# Fitting a minibinder to an alanine-rich patch on NIF3

How does a binder grip a surface made largely of methyl groups? This site on NGG1p interacting factor 3 protein (NIF3) from Actinomycetes consists mostly of helical alanines, bordered by arginines and a glutamate. A 65-residue minibinder has to cover that shallow, nonpolar patch while accommodating the charges beside it.

Target sequence: MTSARPDAPGSEGSRPLAPDASPPGRPTRSSGPLDVLVFYSPVEATETVLAAVFAAGAGAIGDYTECAWLVEGSGRFRPGSGARPAIGQVGELEELPEHRVEVVLPRHRRREVVAALRAAHPYEEPAFHVLETADIDPA

Starting binder: DKVELFLKTLKQDPDFDFEKDPDIAVRILEFLEEKGWLEDIEFEDEEAREAYELLKKVAEKEKEQ

Co-folded model of the target and the binder:
Amino acid sequence: MTSARPDAPGSEGSRPLAPDASPPGRPTRSSGPLDVLVFYSPVEATETVLAAVFAAGAGAIGDYTECAWLVEGSGRFRPGSGARPAIGQVGELEELPEHRVEVVLPRHRRREVVAALRAAHPYEEPAFHVLETADIDPA
Amino acid sequence: DKVELFLKTLKQDPDFDFEKDPDIAVRILEFLEEKGWLEDIEFEDEEAREAYELLKKVAEKEKEQ
């Protein structure tokens, strides 16, 4: 009955994982929950900022990488007396072409992605925010 | 400066482990090298320097595979 065939070993033995800090009853998927980074950049800086946030793990949707949505518009601001503007002068209204960019990111990589954004963005105070998405696959 | 702060932030993140995601370490190192940001850096913060060394170690190991 027992064959003499060589058998490939199966995978490593399974052990129960240590409990994690996640809320009980919520399954962890391979991608985990997603957030959306929204940022604004001068149009000439967008490619560099995108490259940074992609390197930090943003922009993946399944097997697709470097995913982003962007639209060109006009950014405007007036630097206050305490500002050290990269562009423009204190007290003067500035208007320039900017992209508004949306990029998905794994929630657990928020800190790295935002750090990458700040490192690559030409402004000391870049405009951005992170939106949480609803969990549509409850445990 | 901004590069040191970035590297320090990566090292300090309790949810981030380069060894569990070494492909991200490779991408981050390649991005920093492509931009030349590391060429002029003089590390004043020891934790940032340690983060850079860890990043290099993990990225080099991943490239060997």

All structures and binding outcomes here are computed predictions, not measurements. Each round modifies the baseline, the best design so far.

## Round 1

The substitutions are K2->L/L10->F/K35->R. Binder K2 hydrogen-bonds to the backbone of target R118 and H121, L10 touches target E112, and K35 hydrogen-bonds to target T48. Here the substitutions lower predicted binding.

No reliable pose emerges. Leucine cannot supply lysine's side-chain hydrogen bonds, which is one plausible cost.

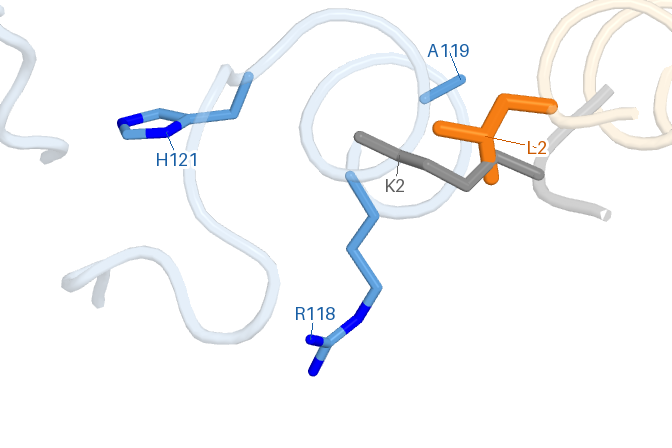
K2->L, with the old side chain gray, the new one orange, and target R118, A119 and H121 blue. Dashes in these pictures mark polar contacts in a single prediction; only those that persist from model to model count as bonds in the text.

## Round 2

In P14->K/I28->M/F31->V, the original proline grazes target R111, the isoleucine meets target A55, and the phenylalanine covers target A51, A52 and A55. Set against the baseline, the variant's predicted binding is inferior.

Its placement is uncertain. Valine may be too short to cover the alanines, though its effect is not isolated.

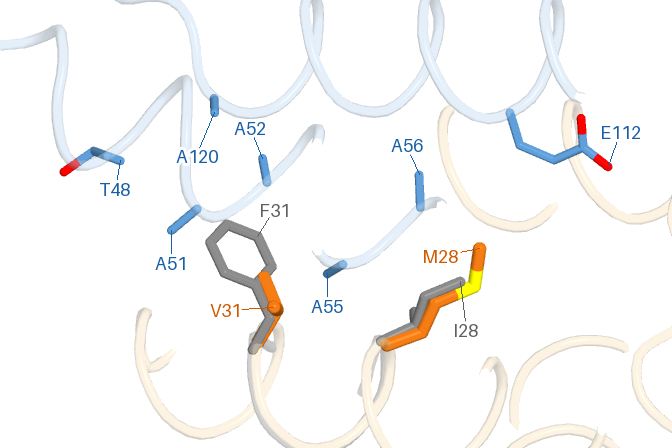
F31->V and I28->M, overlaid on the earlier pose, near target A51, A52 and A55.

## Round 3

D13->N/R27->W/F31->L alters a salt bridge to target R111, a contact with target A55, and the ring over the alanines, respectively. Against the baseline, the variant is at a disadvantage in predicted binding.

The new contacts are unresolved. The lost charge or the bulky indole could be responsible.

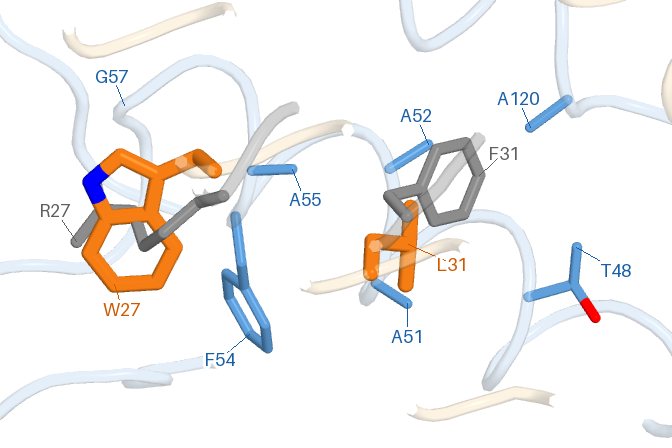
F31->L and R27->W beside target A51, A52, F54 and A55.

## Round 4

Next is F6->L/F16->Y/I28->F. Binder F6 lies on target A115, A116 and A119, F16 on target R109 and E112, and I28 on target A55. Here the combination reduces modelled binding.

There is no dependable pose to inspect. A ring at binder position 28 might crowd a surface that offers little recess.

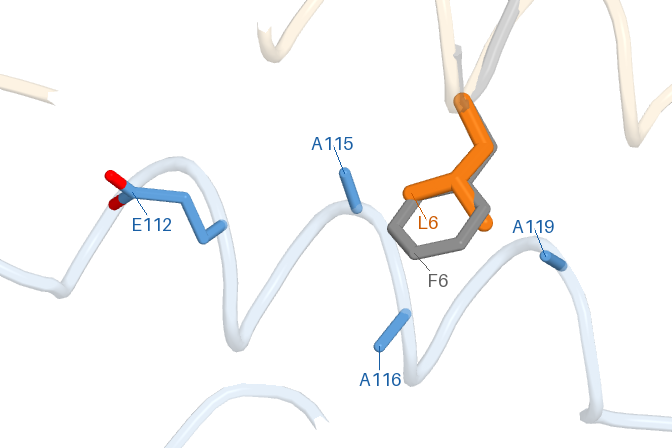
F6->L, overlaid on the earlier pose, near target A115, A116 and A119.

## Round 5

K35->R/A51->G/E62->L changes the hydrogen-bond donor to target T48 and two residues of binder helix 3 with no steady target contact. Compared with the baseline, the variant's computed binding is about the same, and it is not kept.

Binder R35 still touches and hydrogen-bonds to target T48, suggesting that either long donor can serve.

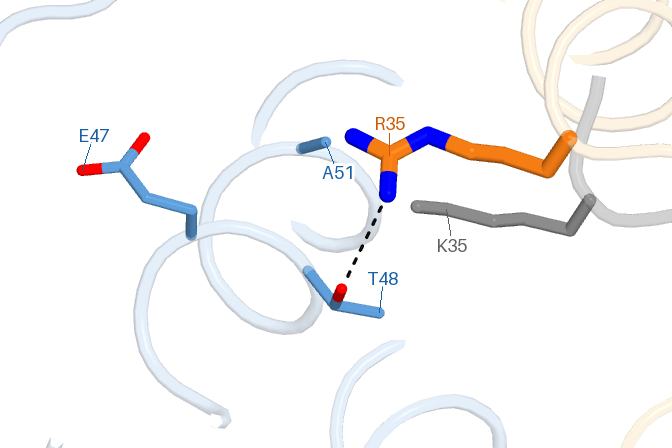
K35->R beside target E47, T48 and A51.

## Round 6

K2->A/I24->R/F31->I replaces the lysine that bonds to the target backbone, an isoleucine against target R109, and the ring over target A51, A52 and A55. Variant versus baseline: the predicted advantage goes to the baseline.

The binder cannot be placed with confidence. Alanine lacks a side-chain donor, and the new arginine may repel target R109.

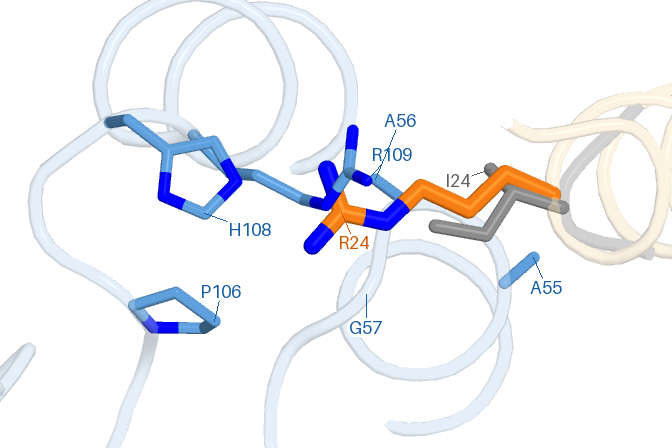
I24->R, overlaid on the earlier pose, near target A56, H108 and R109.

## Round 7

This round makes F16->H/I24->V/R27->Y. Binder F16 and I24 both touch target R109, while R27 rests on target A55. Here the changes weaken predicted binding.

No clear pose results. Smaller side chains at binder positions 16 and 24 plausibly offer less nonpolar surface to the stem of target R109.

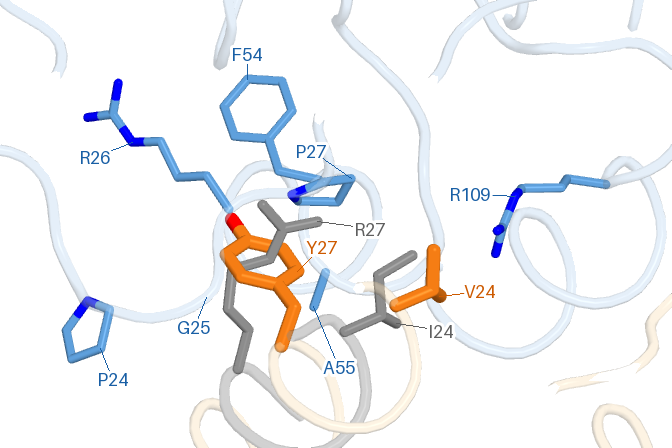
R27->Y and I24->V near target F54, A55 and R109.

## Round 8

F6->L/D13->H/F31->Y changes both rings that cover target alanines, along with the salt bridge to target R111. Set beside the baseline, the variant is computed to bind less well.

Its geometry is unsettled. Histidine gives up the negative charge and tyrosine brings a hydroxyl toward a nonpolar patch, so either might contribute.

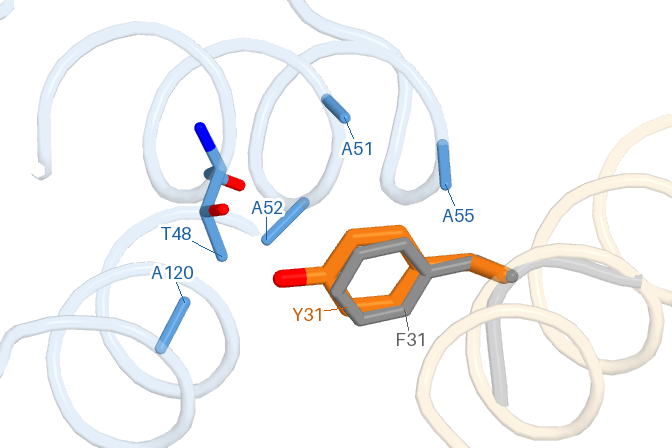
F31->Y, overlaid on the earlier pose, near target T48, A51, A52 and A55.

## Round 9

In K2->R/D21->E/F31->L, the original lysine bonds to the target backbone, the aspartate forms a salt bridge with target R109, and the phenylalanine covers target A51, A52 and A55. Variant versus baseline in predicted binding: roughly a tie, so the baseline stays.

Binder R2 keeps the backbone bonds and also reaches that of target Y123, while L31 retains the alanine contacts. Binder E21 loses the salt bridge, however, and I24 no longer packs against target R109. Gains and losses may cancel. Leucine's tolerance at position 31 points toward the other substitutions in round 3.

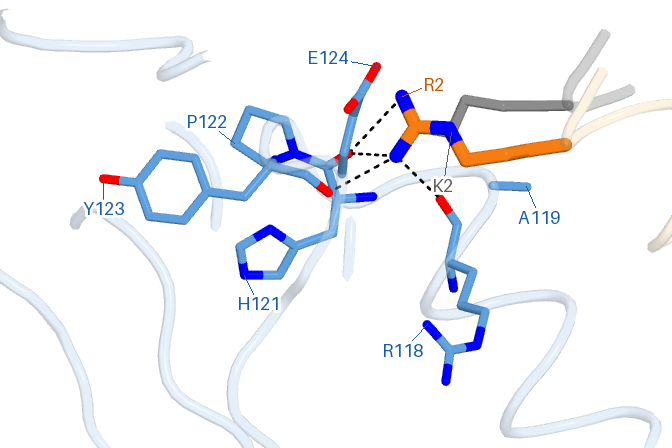
K2->R beside target R118, H121 and Y123.

## Round 10

L10->M/I24->L/R27->A replaces residues touching target E112, R109 and A55, respectively. Here the substitutions lower expected binding.

No trustworthy pose is available. Shortening binder R27 probably removes packing, but the two subtler shape changes could also matter.

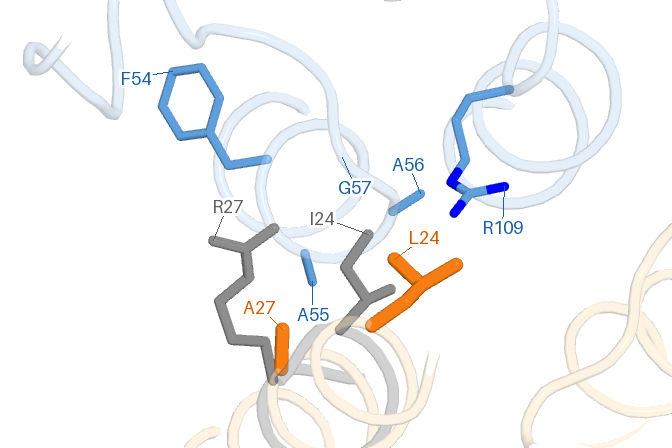
I24->L and R27->A near target A55, A56 and R109.

## Round 11

D23->E/E47->D/L54->E affects binder helices 2 and 3, at positions without steady target contact. Set against the baseline, the variant's predicted binding is superior, and all three substitutions carry forward.

The new residues make no steady target contact either, so contacts do not explain the gain. Added negative charge might complement the site's arginines from a distance.

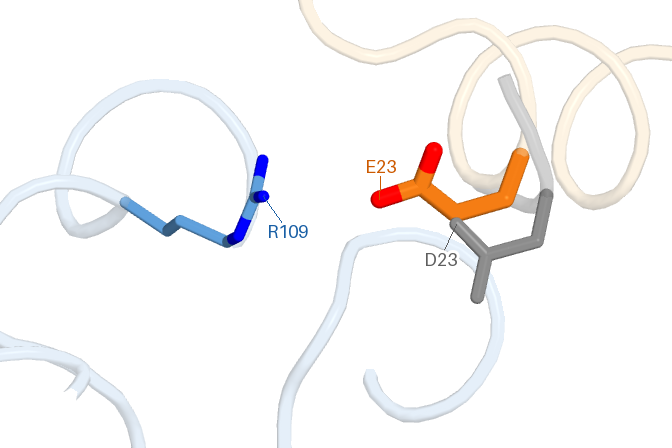
D23->E with target R109.

## Round 12

In F6->Y/F16->W/I24->L, the original residues touch the target's A115, A116 and A119 patch, its E112, and its R109, respectively. Variant versus baseline: a large predicted advantage to the baseline.

The complex has no convincing pose. A hydroxyl facing alanines or an oversized loop residue could be at fault. I24->L also appears in the losing round 10, again in company.

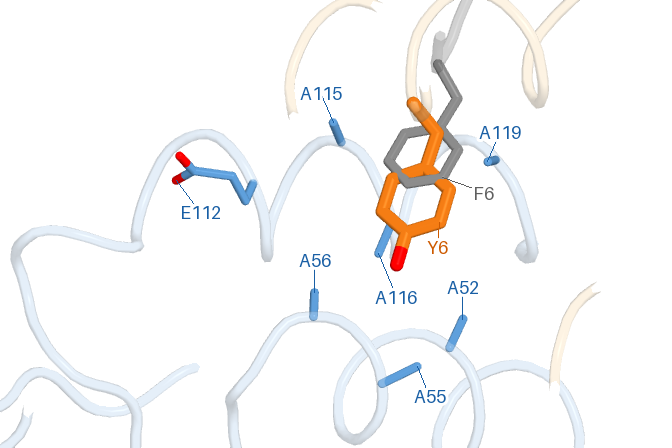
F6->Y near target E112, A115, A116 and A119.

## Round 13

The substitutions are L10->Y/F16->K/K35->L. Binder L10 and F16 lie against target E112, and K35 hydrogen-bonds to target T48. Here the changes sharply lower predicted binding.

New contacts cannot be assigned. Although lysine could in principle pair with target E112, the original hydrophobic pair may matter more, perhaps by supporting the binder's loop.

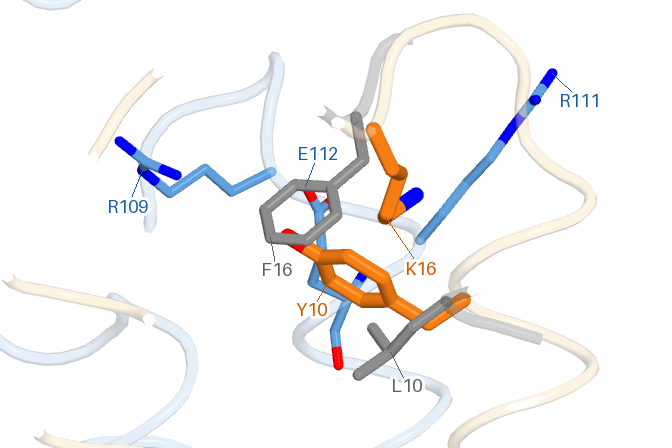
F16->K and L10->Y, overlaid on the earlier pose, near target R109, R111 and E112.

## Round 14

Next is F6->L/W37->M/E60->A. Binder F6 covers target A115, A116 and A119, W37 touches target T48, A119 and A120, and E60 has no steady target partner. Compared with the baseline, the variant's predicted binding is far superior, and it becomes the baseline.

Binder L6 keeps the same alanine contacts, while M37 touches only target A119. Binder K2, T9 and D15 gain packing against target R118, R111 and H108, respectively. Binder F31 loses target A55, and K35 loses its hydrogen bond to target T48.

Slimmer side chains may let the binder settle closer to the target helix. F6->L also occurs in the losing rounds 4 and 8, so it cannot take the credit alone.

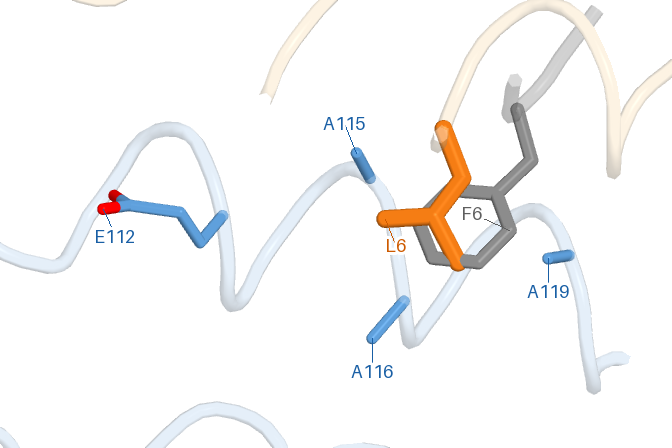
F6->L beside target E112, A115, A116 and A119.

## Round 15

This round makes F16->M/F31->W/K35->M. Binder F16 touches target E112, F31 now covers target T48, A51, A52 and A120, and K35 only brushes target T48. Variant versus baseline: the prediction strongly favors the baseline.

No reliable arrangement emerges. Tryptophan may be too large for this spot, and the binder's loop may need its phenyl ring.

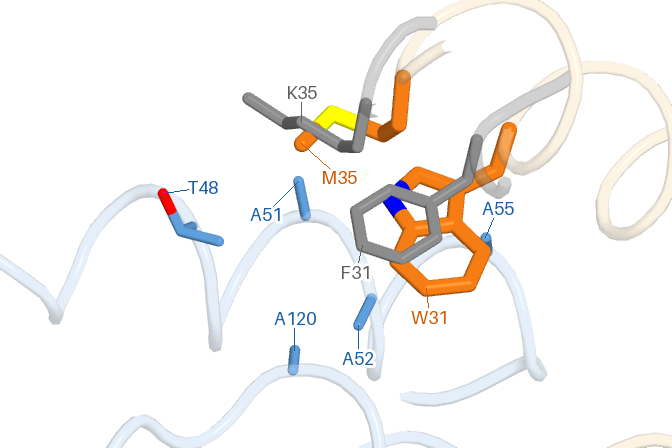
F31->W and K35->M near target T48, A51, A52 and A120.

## Round 16

The substitutions are D13->S/E23->D/K35->N. Binder D13 forms a salt bridge with target R111 but sits near the like-charged target E112. Binder E23 has no steady target contact, and K35 grazes target T48. Here the substitutions raise predicted binding, and they are kept.

Binder S13 hydrogen-bonds to target E112, plausibly replacing repulsion with attraction, while binder D15 still pairs with target R111. Binder N35 scarcely reaches target T48, and R27 loses a hydrogen bond to the backbone of target F54. Serine offers the clearest explanation, though it is not tested alone.

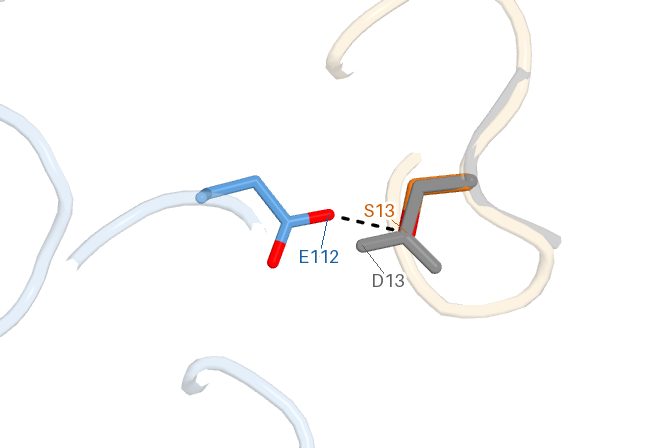
D13->S beside target E112, with the old binder overlaid on the new pose.

## The resulting design

The round 16 variant is the best overall, with a confidently modelled interface and far better predicted binding than the start. It carries F6->L/D13->S/K35->N/W37->M/E47->D/L54->E/E60->A, with position 23 back to aspartate.

Final binder: DKVELLLKTLKQSPDFDFEKDPDIAVRILEFLEENGMLEDIEFEDEDAREAYEELKKVAAKEKEQ

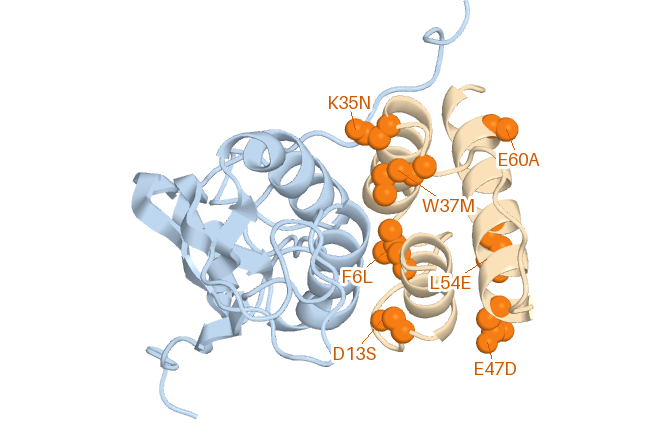
The final complex, with the target pale blue, the binder pale orange, and side chains that differ from the start as orange spheres.

## What this target wants

Over the target's alanines, the predictions favor hydrophobic side chains of moderate size. Binder L6, T9 and M37 cover the helix bearing target A115 and A119, while binder I24, R27 and I28 cover target A55 and A56. Binder F31 lies over target A51 and A52, with leucine tolerated there in one combination. Binder L10 and F16 supply packing against target E112.

At the polar rim, the predictions favor a long, positive donor at binder position 2 for the backbone of target R118 and H121. They also favor aspartates at binder positions 15 and 21, the first pairing with target R111 and the second with target R29 and R109. A small, neutral hydroxyl at binder position 13 appears to suit target E112, whereas the hydrogen bond to target T48 seems dispensable.

The predictions disfavor variants that remove the donor at binder position 2, put tyrosine at 6 or 31, put tryptophan or a beta-branched residue at 31, or replace binder L10, F16, I24, R27 or I28. Because every substitution comes in a group, these cautions rest on combinations rather than on single residues.